Target, the proteinase inhibitor I36 SMPI from Streptomycetaceae: MRRRIVCALALTTSLLSAMASPGAFAGEATAASCVPGQVCFWAAPGFTGTPAATFELATTNANECVSLPDGVDALSFANRMDRYVTMYQSRECATEGDFSTYPGQGVFVPKVPYVVRAFQIWEKP

Starting binder, a nanobody: QVQLVESGGGLVQPGRSLRLSCAASGYTFDNNLMAWYRQAPGKQRELVASIAPGYPPDYADSVKGRFTISRDNGKNTVYLQMNSLKPEDTAVYYCNVNMNGYWGQGTQVTVSS

Computed backbone of the complex, before any changes:
């Protein structure tokens, strides 16, 4: 297993063209859009923009590789599940690529050490 | 080839201490979560303690306050200090990296009078 330093960030923040609403949310999402029971992935560092993928604990099988959707390369993530999570560079959760395991209960990673393309959550002991 | 070698187990009386070590080879584990699991006869393997870089250690309720996990990145080694041992701590103890992939043979801890 290996941990690698995240390659240089090449992504510019891609904000949706949102009409400004009176007192509404700005066009910039924060990690607060990732609610308890979710794990959320952003294609830019710093939880910028709308999450590119969001998964719910209730519908995510533990001990099973979950690929992010095709074309989604995550540069930040938040784990709001009450589960340990392993984040993989490989979209197939292959261990020849970079991977690392993070605790549950509100882990927020604004700059991943490597591009994340898949994850796996673990059952509670 | 990642290899994990647990050591430090043995037979001890209740109330005594043991220190388990797990040496890793094949990869550097500086930035990885390391964990200790245990499996008693007839029971499922359970998480005992974990330590991830930049996060507080985590412990099973049954060992909290008695066991301490630590790591020495220079030696690529993780430790479990087990104090105030009880008969219910009797198990084979395994270390693990990132809760995935690779398991050692384990080290037997037996706590009995």
């Amino acid at each position: 297993m290996r941990r690698r330093i995240v390659c240089a960030l090449a992504l510019t923040t891609s904000l949706l063209s949102a009409m400004a609403s009176p007192g509404a949310f700005a066009g910039e999402a924060t990690a607060a859009s990732c609610v308890p029971g979710q794990v959320c992935f952003w294609a830019a560092p710093g939880f910028t923009g709308t999450p590119a993928a969001t998964f719910e604990l209730a519908t995510t099988n533990a001990n099973e590789c979950v690929s992010l959707p095709d074309g989604v390369d995550a540069l930040s993530f938040a784990n709001r599940m009450d589960r340990y999570v392993t984040m993989y560079q490989s979209r197939e959760c292959a261990t020849e690529g970079d991977f690392s395991t993070y605790p549950g209960q509100g882990v927020f990673v604004p700059k991943v050490p490597y591009v994340v393309r898949a994850f796996q959550i673990w059952e509670k002991p | 080839q990642v290899q994990l070698v647990e050591s430090g187990g043995g037979l001890v009386q209740p109330g005594r201490s043991l220190r388990l070590s797990c040496a890793a080879s094949g990869y550097t584990f500086d930035n990885n979560l390391m964990a200790w699991y245990r499996q008693a006869p007839g029971k499922q393997r359970e998480l005992v303690a974990s330590i991830a870089p930049g996060y507080p250690p985590d412990y099973a309720d049954s060992v909290k306050g008695r066991f301490t996990i630590s790591r020495d990145n220079g030696k690529n080694t993780v430790y479990l200090q087990m104090n105030s041992l009880k008969p219910e701590d009797t198990a084979v103890y395994y270390c693990n990296v990132n809760m995935n992939g690779y398991w050692g043979q384990g080290t037997q801890v037996t706590v009995s009078s």

The site is a stretch of target strand running from Phe99 to Tyr102, together with Val107 and the loop residues Tyr84, Pro103, Trp122 and Pro125. The nanobody meets it with all three CDRs and some framework. Numbering is sequential along each chain, not by an antibody scheme. Every structure and outcome here comes from a prediction, with nothing measured at the bench. Each candidate is compared with the baseline, the best design up to that point.

The first swap, Tyr55 to Ile in CDR2, is predicted to impair binding severely. The tyrosine lies against target Tyr102, Pro103 and Val107, whereas the isoleucine version finds no reliable placement. A short, branched side chain probably cannot cover this patch as a flat ring does.

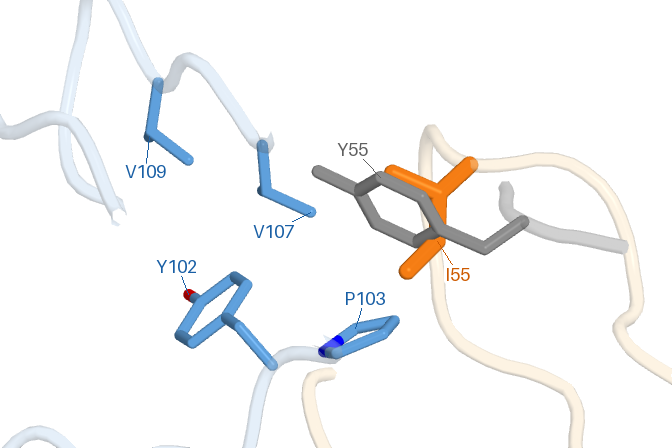
Tyr55 to Ile near target Tyr102, Pro103 and Val107, with the old side chain gray, the new one orange and target residues blue. The close-ups each come from a single predicted structure, whose polar contacts are dashed; the description keeps to bonds found in a majority of the models.

Pro53 to Ile, also in CDR2, underperforms badly in silico. The proline has no consistent contact with the target, so contacts do not explain why the binding mode becomes uncertain. Its rigid ring may help shape the loop that presents Tyr55.

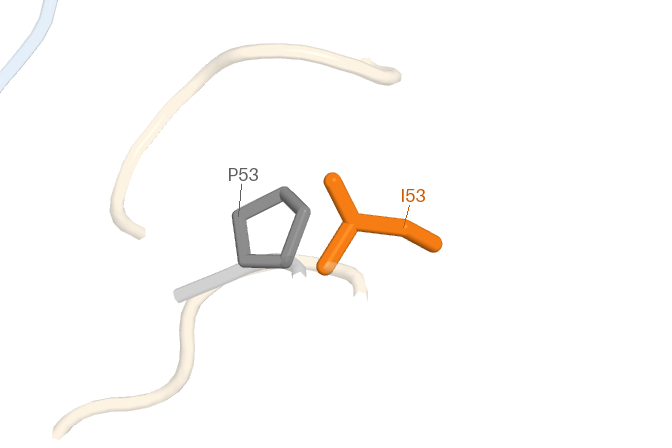
Pro53 to Ile overlaid on the baseline pose, with no target residue close enough to draw.

In CDR3, Met99 to Leu is predicted to be tolerated, with no real gain. Leucine rests against target Tyr84, Thr101 and Trp122 just as methionine does, suggesting that a similarly sized hydrophobic group will serve. The baseline keeps methionine.

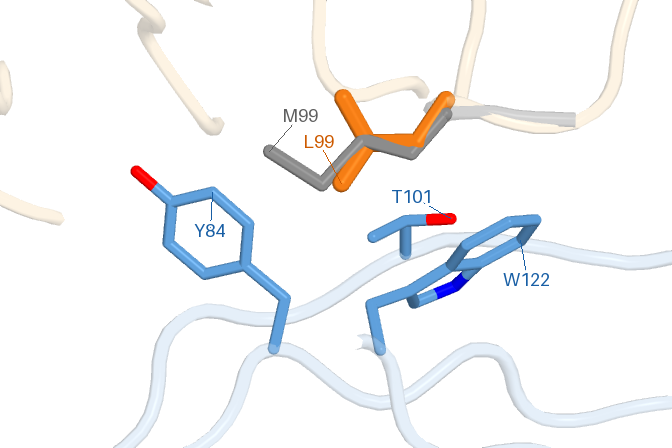
Met99 to Leu beside target Tyr84, Thr101 and Trp122.

Combining Tyr55 to Arg, Val97 to Tyr and Asn98 to Ser gives what is expected to be a far weaker binder, with no dependable pose. Binder Val97 has no steady contact, but Asn98 lies along target Phe99, Ser100 and Thr101 and hydrogen bonds to Thr101. With the Tyr55 ring also removed, the blame cannot be divided.

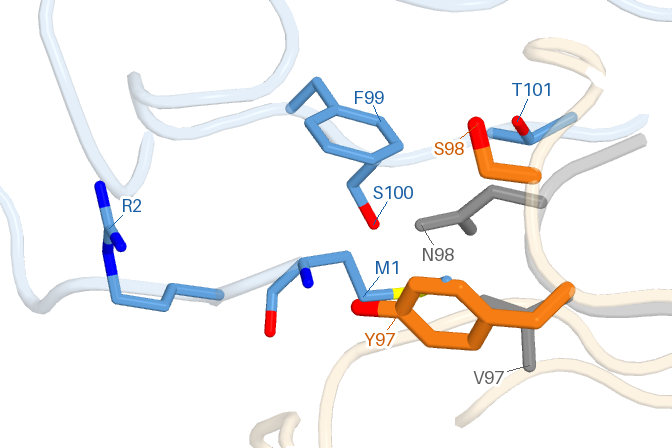
Asn98 to Ser and Val97 to Tyr overlaid on the baseline pose, near target Phe99, Ser100 and Thr101.

Asn32 to Ile, in CDR1, is predicted to be very damaging. The asparagine only grazes target Phe99 and Ser100, yet the model cannot settle the complex once it is replaced. A branched hydrocarbon may sit poorly beside these polar backbone and serine groups.

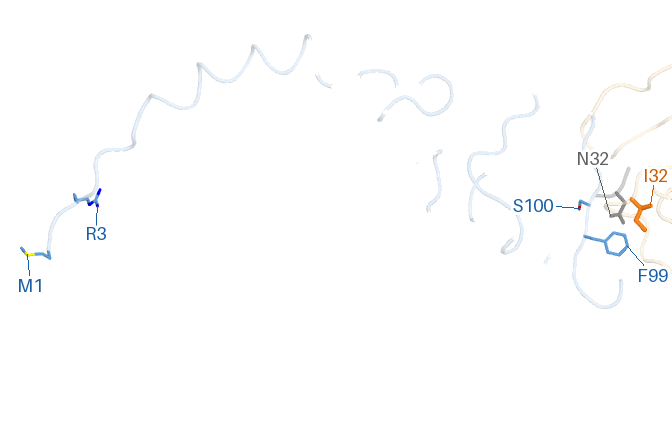
Asn32 to Ile near target Phe99 and Ser100.

The next candidate carries Phe29 to His, Leu33 to Tyr and Asn98 to Thr, and it heavily underperforms in silico. In the baseline, binder Phe29 makes no regular contact, Leu33 sits against target Tyr84 and Thr101, and Asn98 bonds to the strand. No convincing pose emerges, and any of the swaps could be responsible.

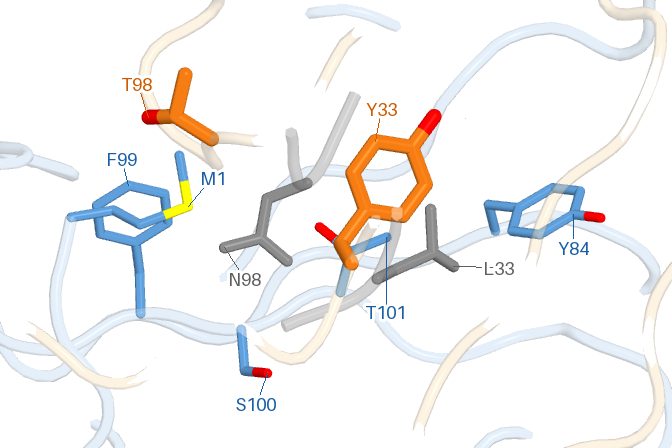
Asn98 to Thr and Leu33 to Tyr overlaid on the baseline pose, near target Tyr84, Phe99, Ser100 and Thr101.

On its own, Asn98 to Val is predicted to impair binding sharply. The asparagine uses its main chain to bond to target Thr101 and its side chain to reach that residue's backbone. Valine has no polar tip, which plausibly explains why the docking becomes unreliable.

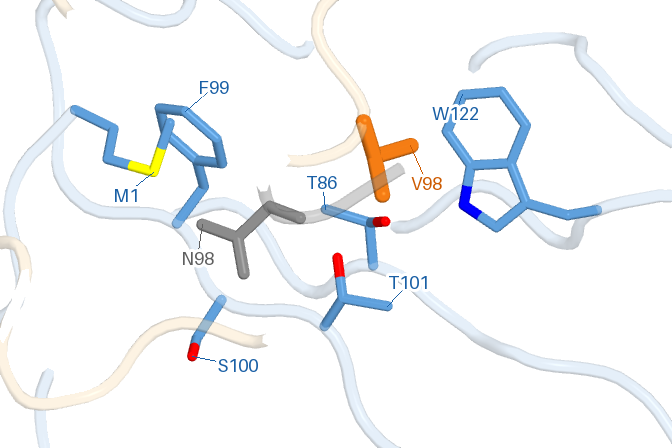
Asn98 to Val overlaid on the baseline pose, near target Phe99, Ser100 and Thr101.

Ser50 to Thr, in CDR2, outperforms the baseline in silico and is carried forward. Both residues touch target Tyr84 and hydrogen bond to it, as does binder Asp58, but the pose shifts. Threonine keeps the hydroxyl and adds a methyl, which may seat the nanobody more snugly against the ring.

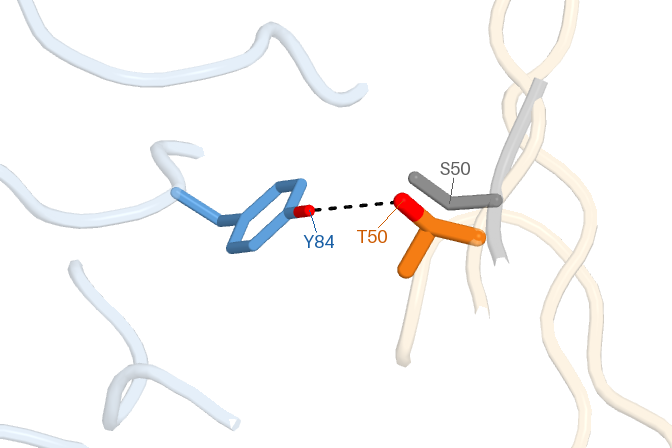
Ser50 to Thr beside target Tyr84.

With Asn100 to Ile in CDR3, the nanobody is expected to be a stronger binder. The asparagine touches only target Phe99, while isoleucine also reaches Trp122. A hydrophobic side chain seems the better partner for these aromatic rings, and the swap joins Thr50 in the baseline.

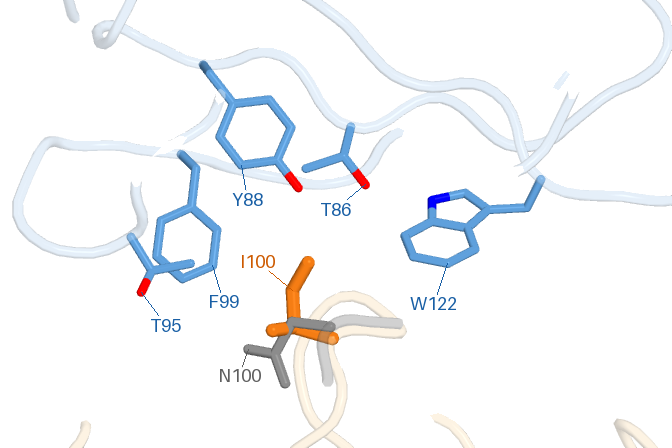
Asn100 to Ile among target Thr86, Tyr88, Phe99 and Trp122.

Leu33 to Gln, in CDR1, is predicted to be highly damaging. Leucine nestles against target Tyr84 and Thr101, while the glutamine candidate has no well-defined position on the target. The likely cost is placing an amide where a nonpolar surface fits.

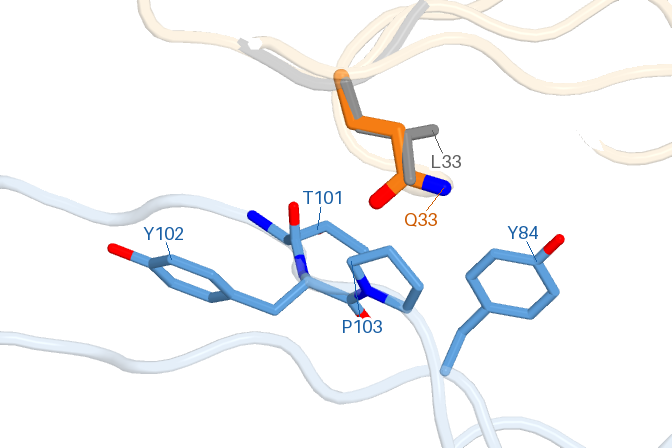
Leu33 to Gln overlaid on the baseline pose, near target Tyr84 and Thr101.

Met99 to Phe underperforms by a wide margin in silico. The ring keeps methionine's contacts with target Tyr84, Thr101 and Trp122, but framework Leu47 loses touch with Tyr84. In this background, the stiffer, bulkier side chain may disturb the fit around that tyrosine.

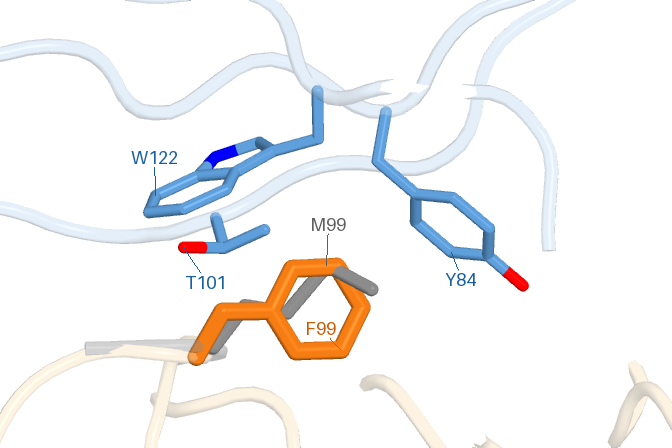
Met99 to Phe beside target Tyr84, Thr101 and Trp122.

Asn32 to Lys is predicted to be tolerated, leaving the design about level. Where asparagine merely brushes the strand, lysine forms a salt bridge with target Asp98 and hydrogen bonds to Ser100 and the backbone of Phe99. The cost of desolvating and ordering a lysine may offset these bonds. The baseline stays as it is.

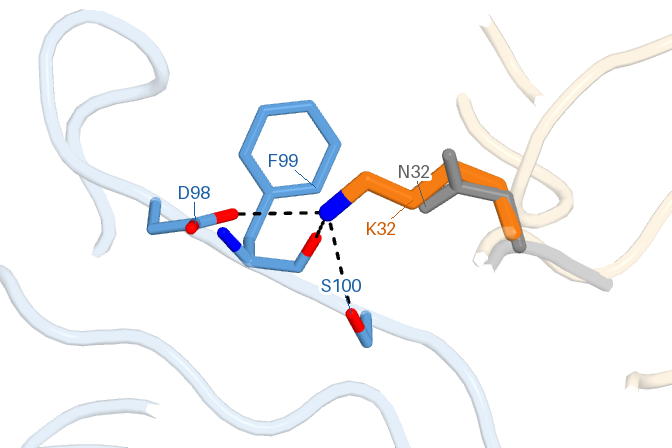
Asn32 to Lys beside target Asp98, Phe99 and Ser100.

A much weaker binder is expected from Leu33 to Val. Valine still touches target Tyr84 and Thr101, but binder Leu47 comes away from Tyr84. Taken with the glutamine result, this suggests that the position needs leucine's reach and shape as well as its hydrophobicity.

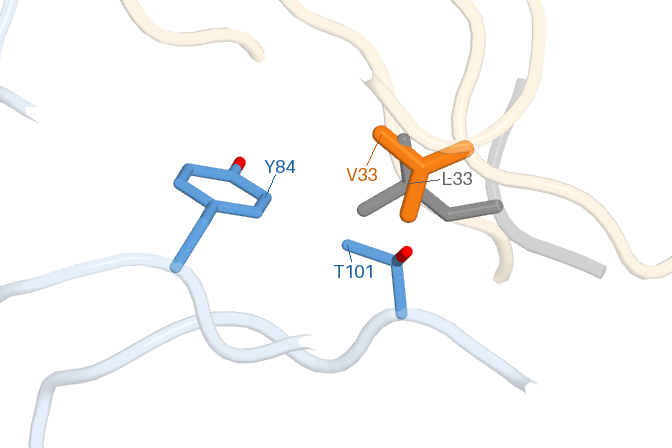
Leu33 to Val beside target Tyr84 and Thr101.

Ala52 to Leu, in CDR2, is predicted to impair binding. Alanine touches target Pro103, and leucine extends the contact to target Tyr102. The extra contact brings no benefit, perhaps because the larger side chain crowds a close fit.

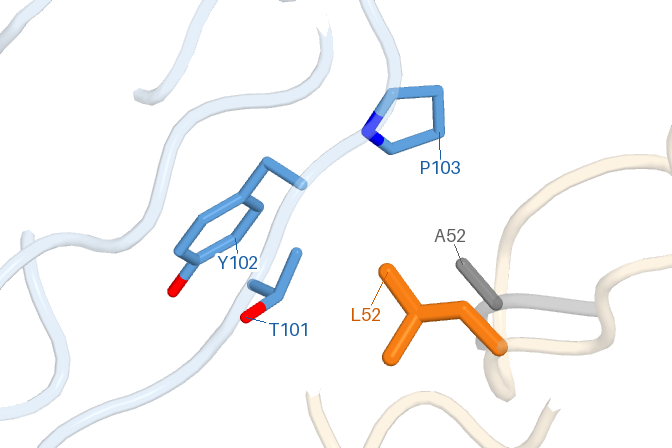
Ala52 to Leu near target Thr101, Tyr102 and Pro103.

Tyr55 to Gln falls far short of the baseline, underperforming in silico. The tyrosine now lies against target Pro103 and Val107, and with glutamine the pose becomes doubtful. Since both a polar and an aliphatic replacement fare badly, the ring itself is probably what matters.

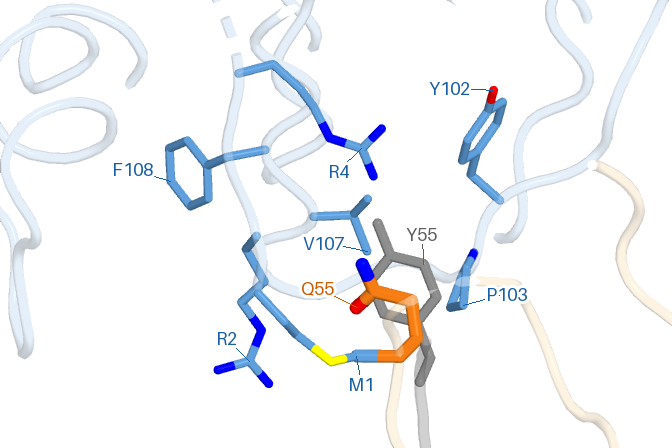
Tyr55 to Gln near target Tyr102, Pro103 and Val107.

Asn32 to Leu is expected to give a weaker binder. Both side chains only skim target Phe99 and Ser100, so the contacts say little. Still, isoleucine and leucine both cost something here while lysine does not, which points to a preference for polar residues.

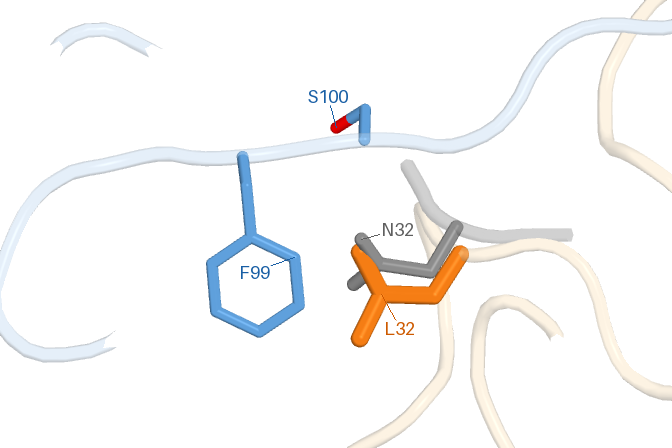
Asn32 to Leu near target Phe99 and Ser100.

For Asn98 to Ile, the prediction is severe damage, with no trustworthy pose. Like valine, isoleucine cannot replace the side-chain hydrogen bond to the backbone of target Thr101. More hydrophobic bulk along the strand apparently does not compensate.

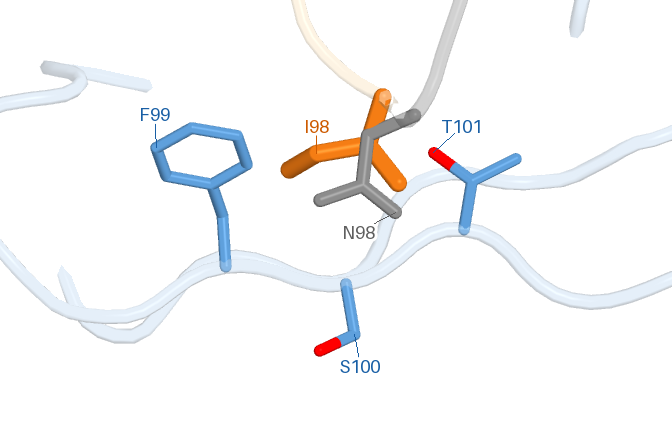
Asn98 to Ile overlaid on the baseline pose, near target Phe99, Ser100 and Thr101.

Together, Asn32 to Lys, Met99 to Phe and binder Tyr102 to Ala are predicted to be advantageous, and all three are kept. Lys32 again bonds to target Asp98, Phe99 and Ser100. The binder's new Phe99 adds target Pro125 to its contacts with Tyr84, Thr101 and Trp122, while Ala102 gives up the tyrosine's faint contact with target Thr95. Framework Tyr37 takes over from Leu47 against Pro125, and binder Asn98 gains a hydrogen bond to the backbone of target Phe99.

Singly, the lysine is neutral and the phenylalanine very damaging in silico, and the alanine is never tested alone. Removing the tyrosine might let CDR3 accommodate the new ring, but no one swap can take the credit.

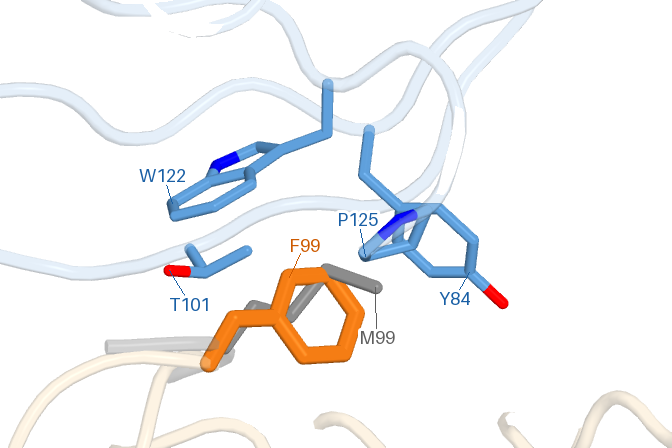
Met99 to Phe beside target Tyr84, Thr101, Trp122 and Pro125.

That last candidate is the best overall, carrying Lys32, Thr50, Phe99, Ile100 and Ala102. Its interface is modelled with confidence, and it is expected to be a much stronger binder than the starting nanobody.

Final sequence: QVQLVESGGGLVQPGRSLRLSCAASGYTFDNKLMAWYRQAPGKQRELVATIAPGYPPDYADSVKGRFTISRDNGKNTVYLQMNSLKPEDTAVYYCNVNFIGAWGQGTQVTVSS

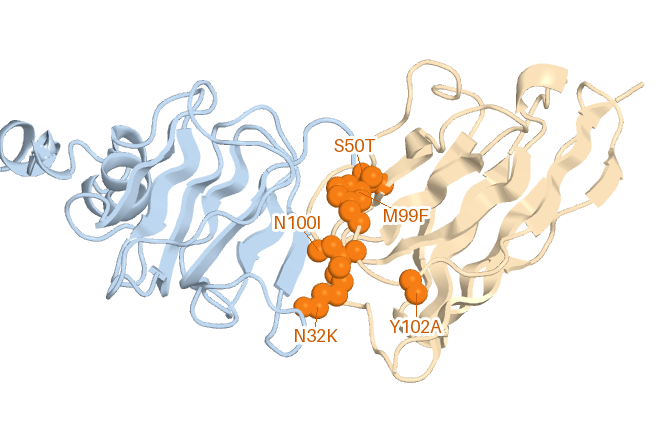
The whole final complex, with the target pale blue, the binder pale orange and the side chains that differ from the start as orange spheres.

For this target, the predictions favor a binder that hydrogen bonds to the strand and covers the nearby rings with well-fitted hydrophobic groups. Binder position 98 wants asparagine, bonding to the backbone of target Phe99 and Thr101. Target Tyr84 is best surrounded by the binder's Leu33 and Leu47, with Thr50 and Asp58 as polar partners. Binder position 55 wants its tyrosine ring against target Pro103 and Val107. Position 100 favors a hydrophobe such as isoleucine, which finally touches target Thr86, Tyr88, Phe99 and Trp122. Binder position 99 accepts methionine or leucine, while phenylalanine is favored only in the company of Lys32 and Ala102.

The predictions argue against aliphatic residues at binder positions 32 and 98, a shorter or polar side chain at 33, added bulk at 52, and replacing Pro53 or Tyr55. They also show that a longer list of contacts does not by itself make a better design.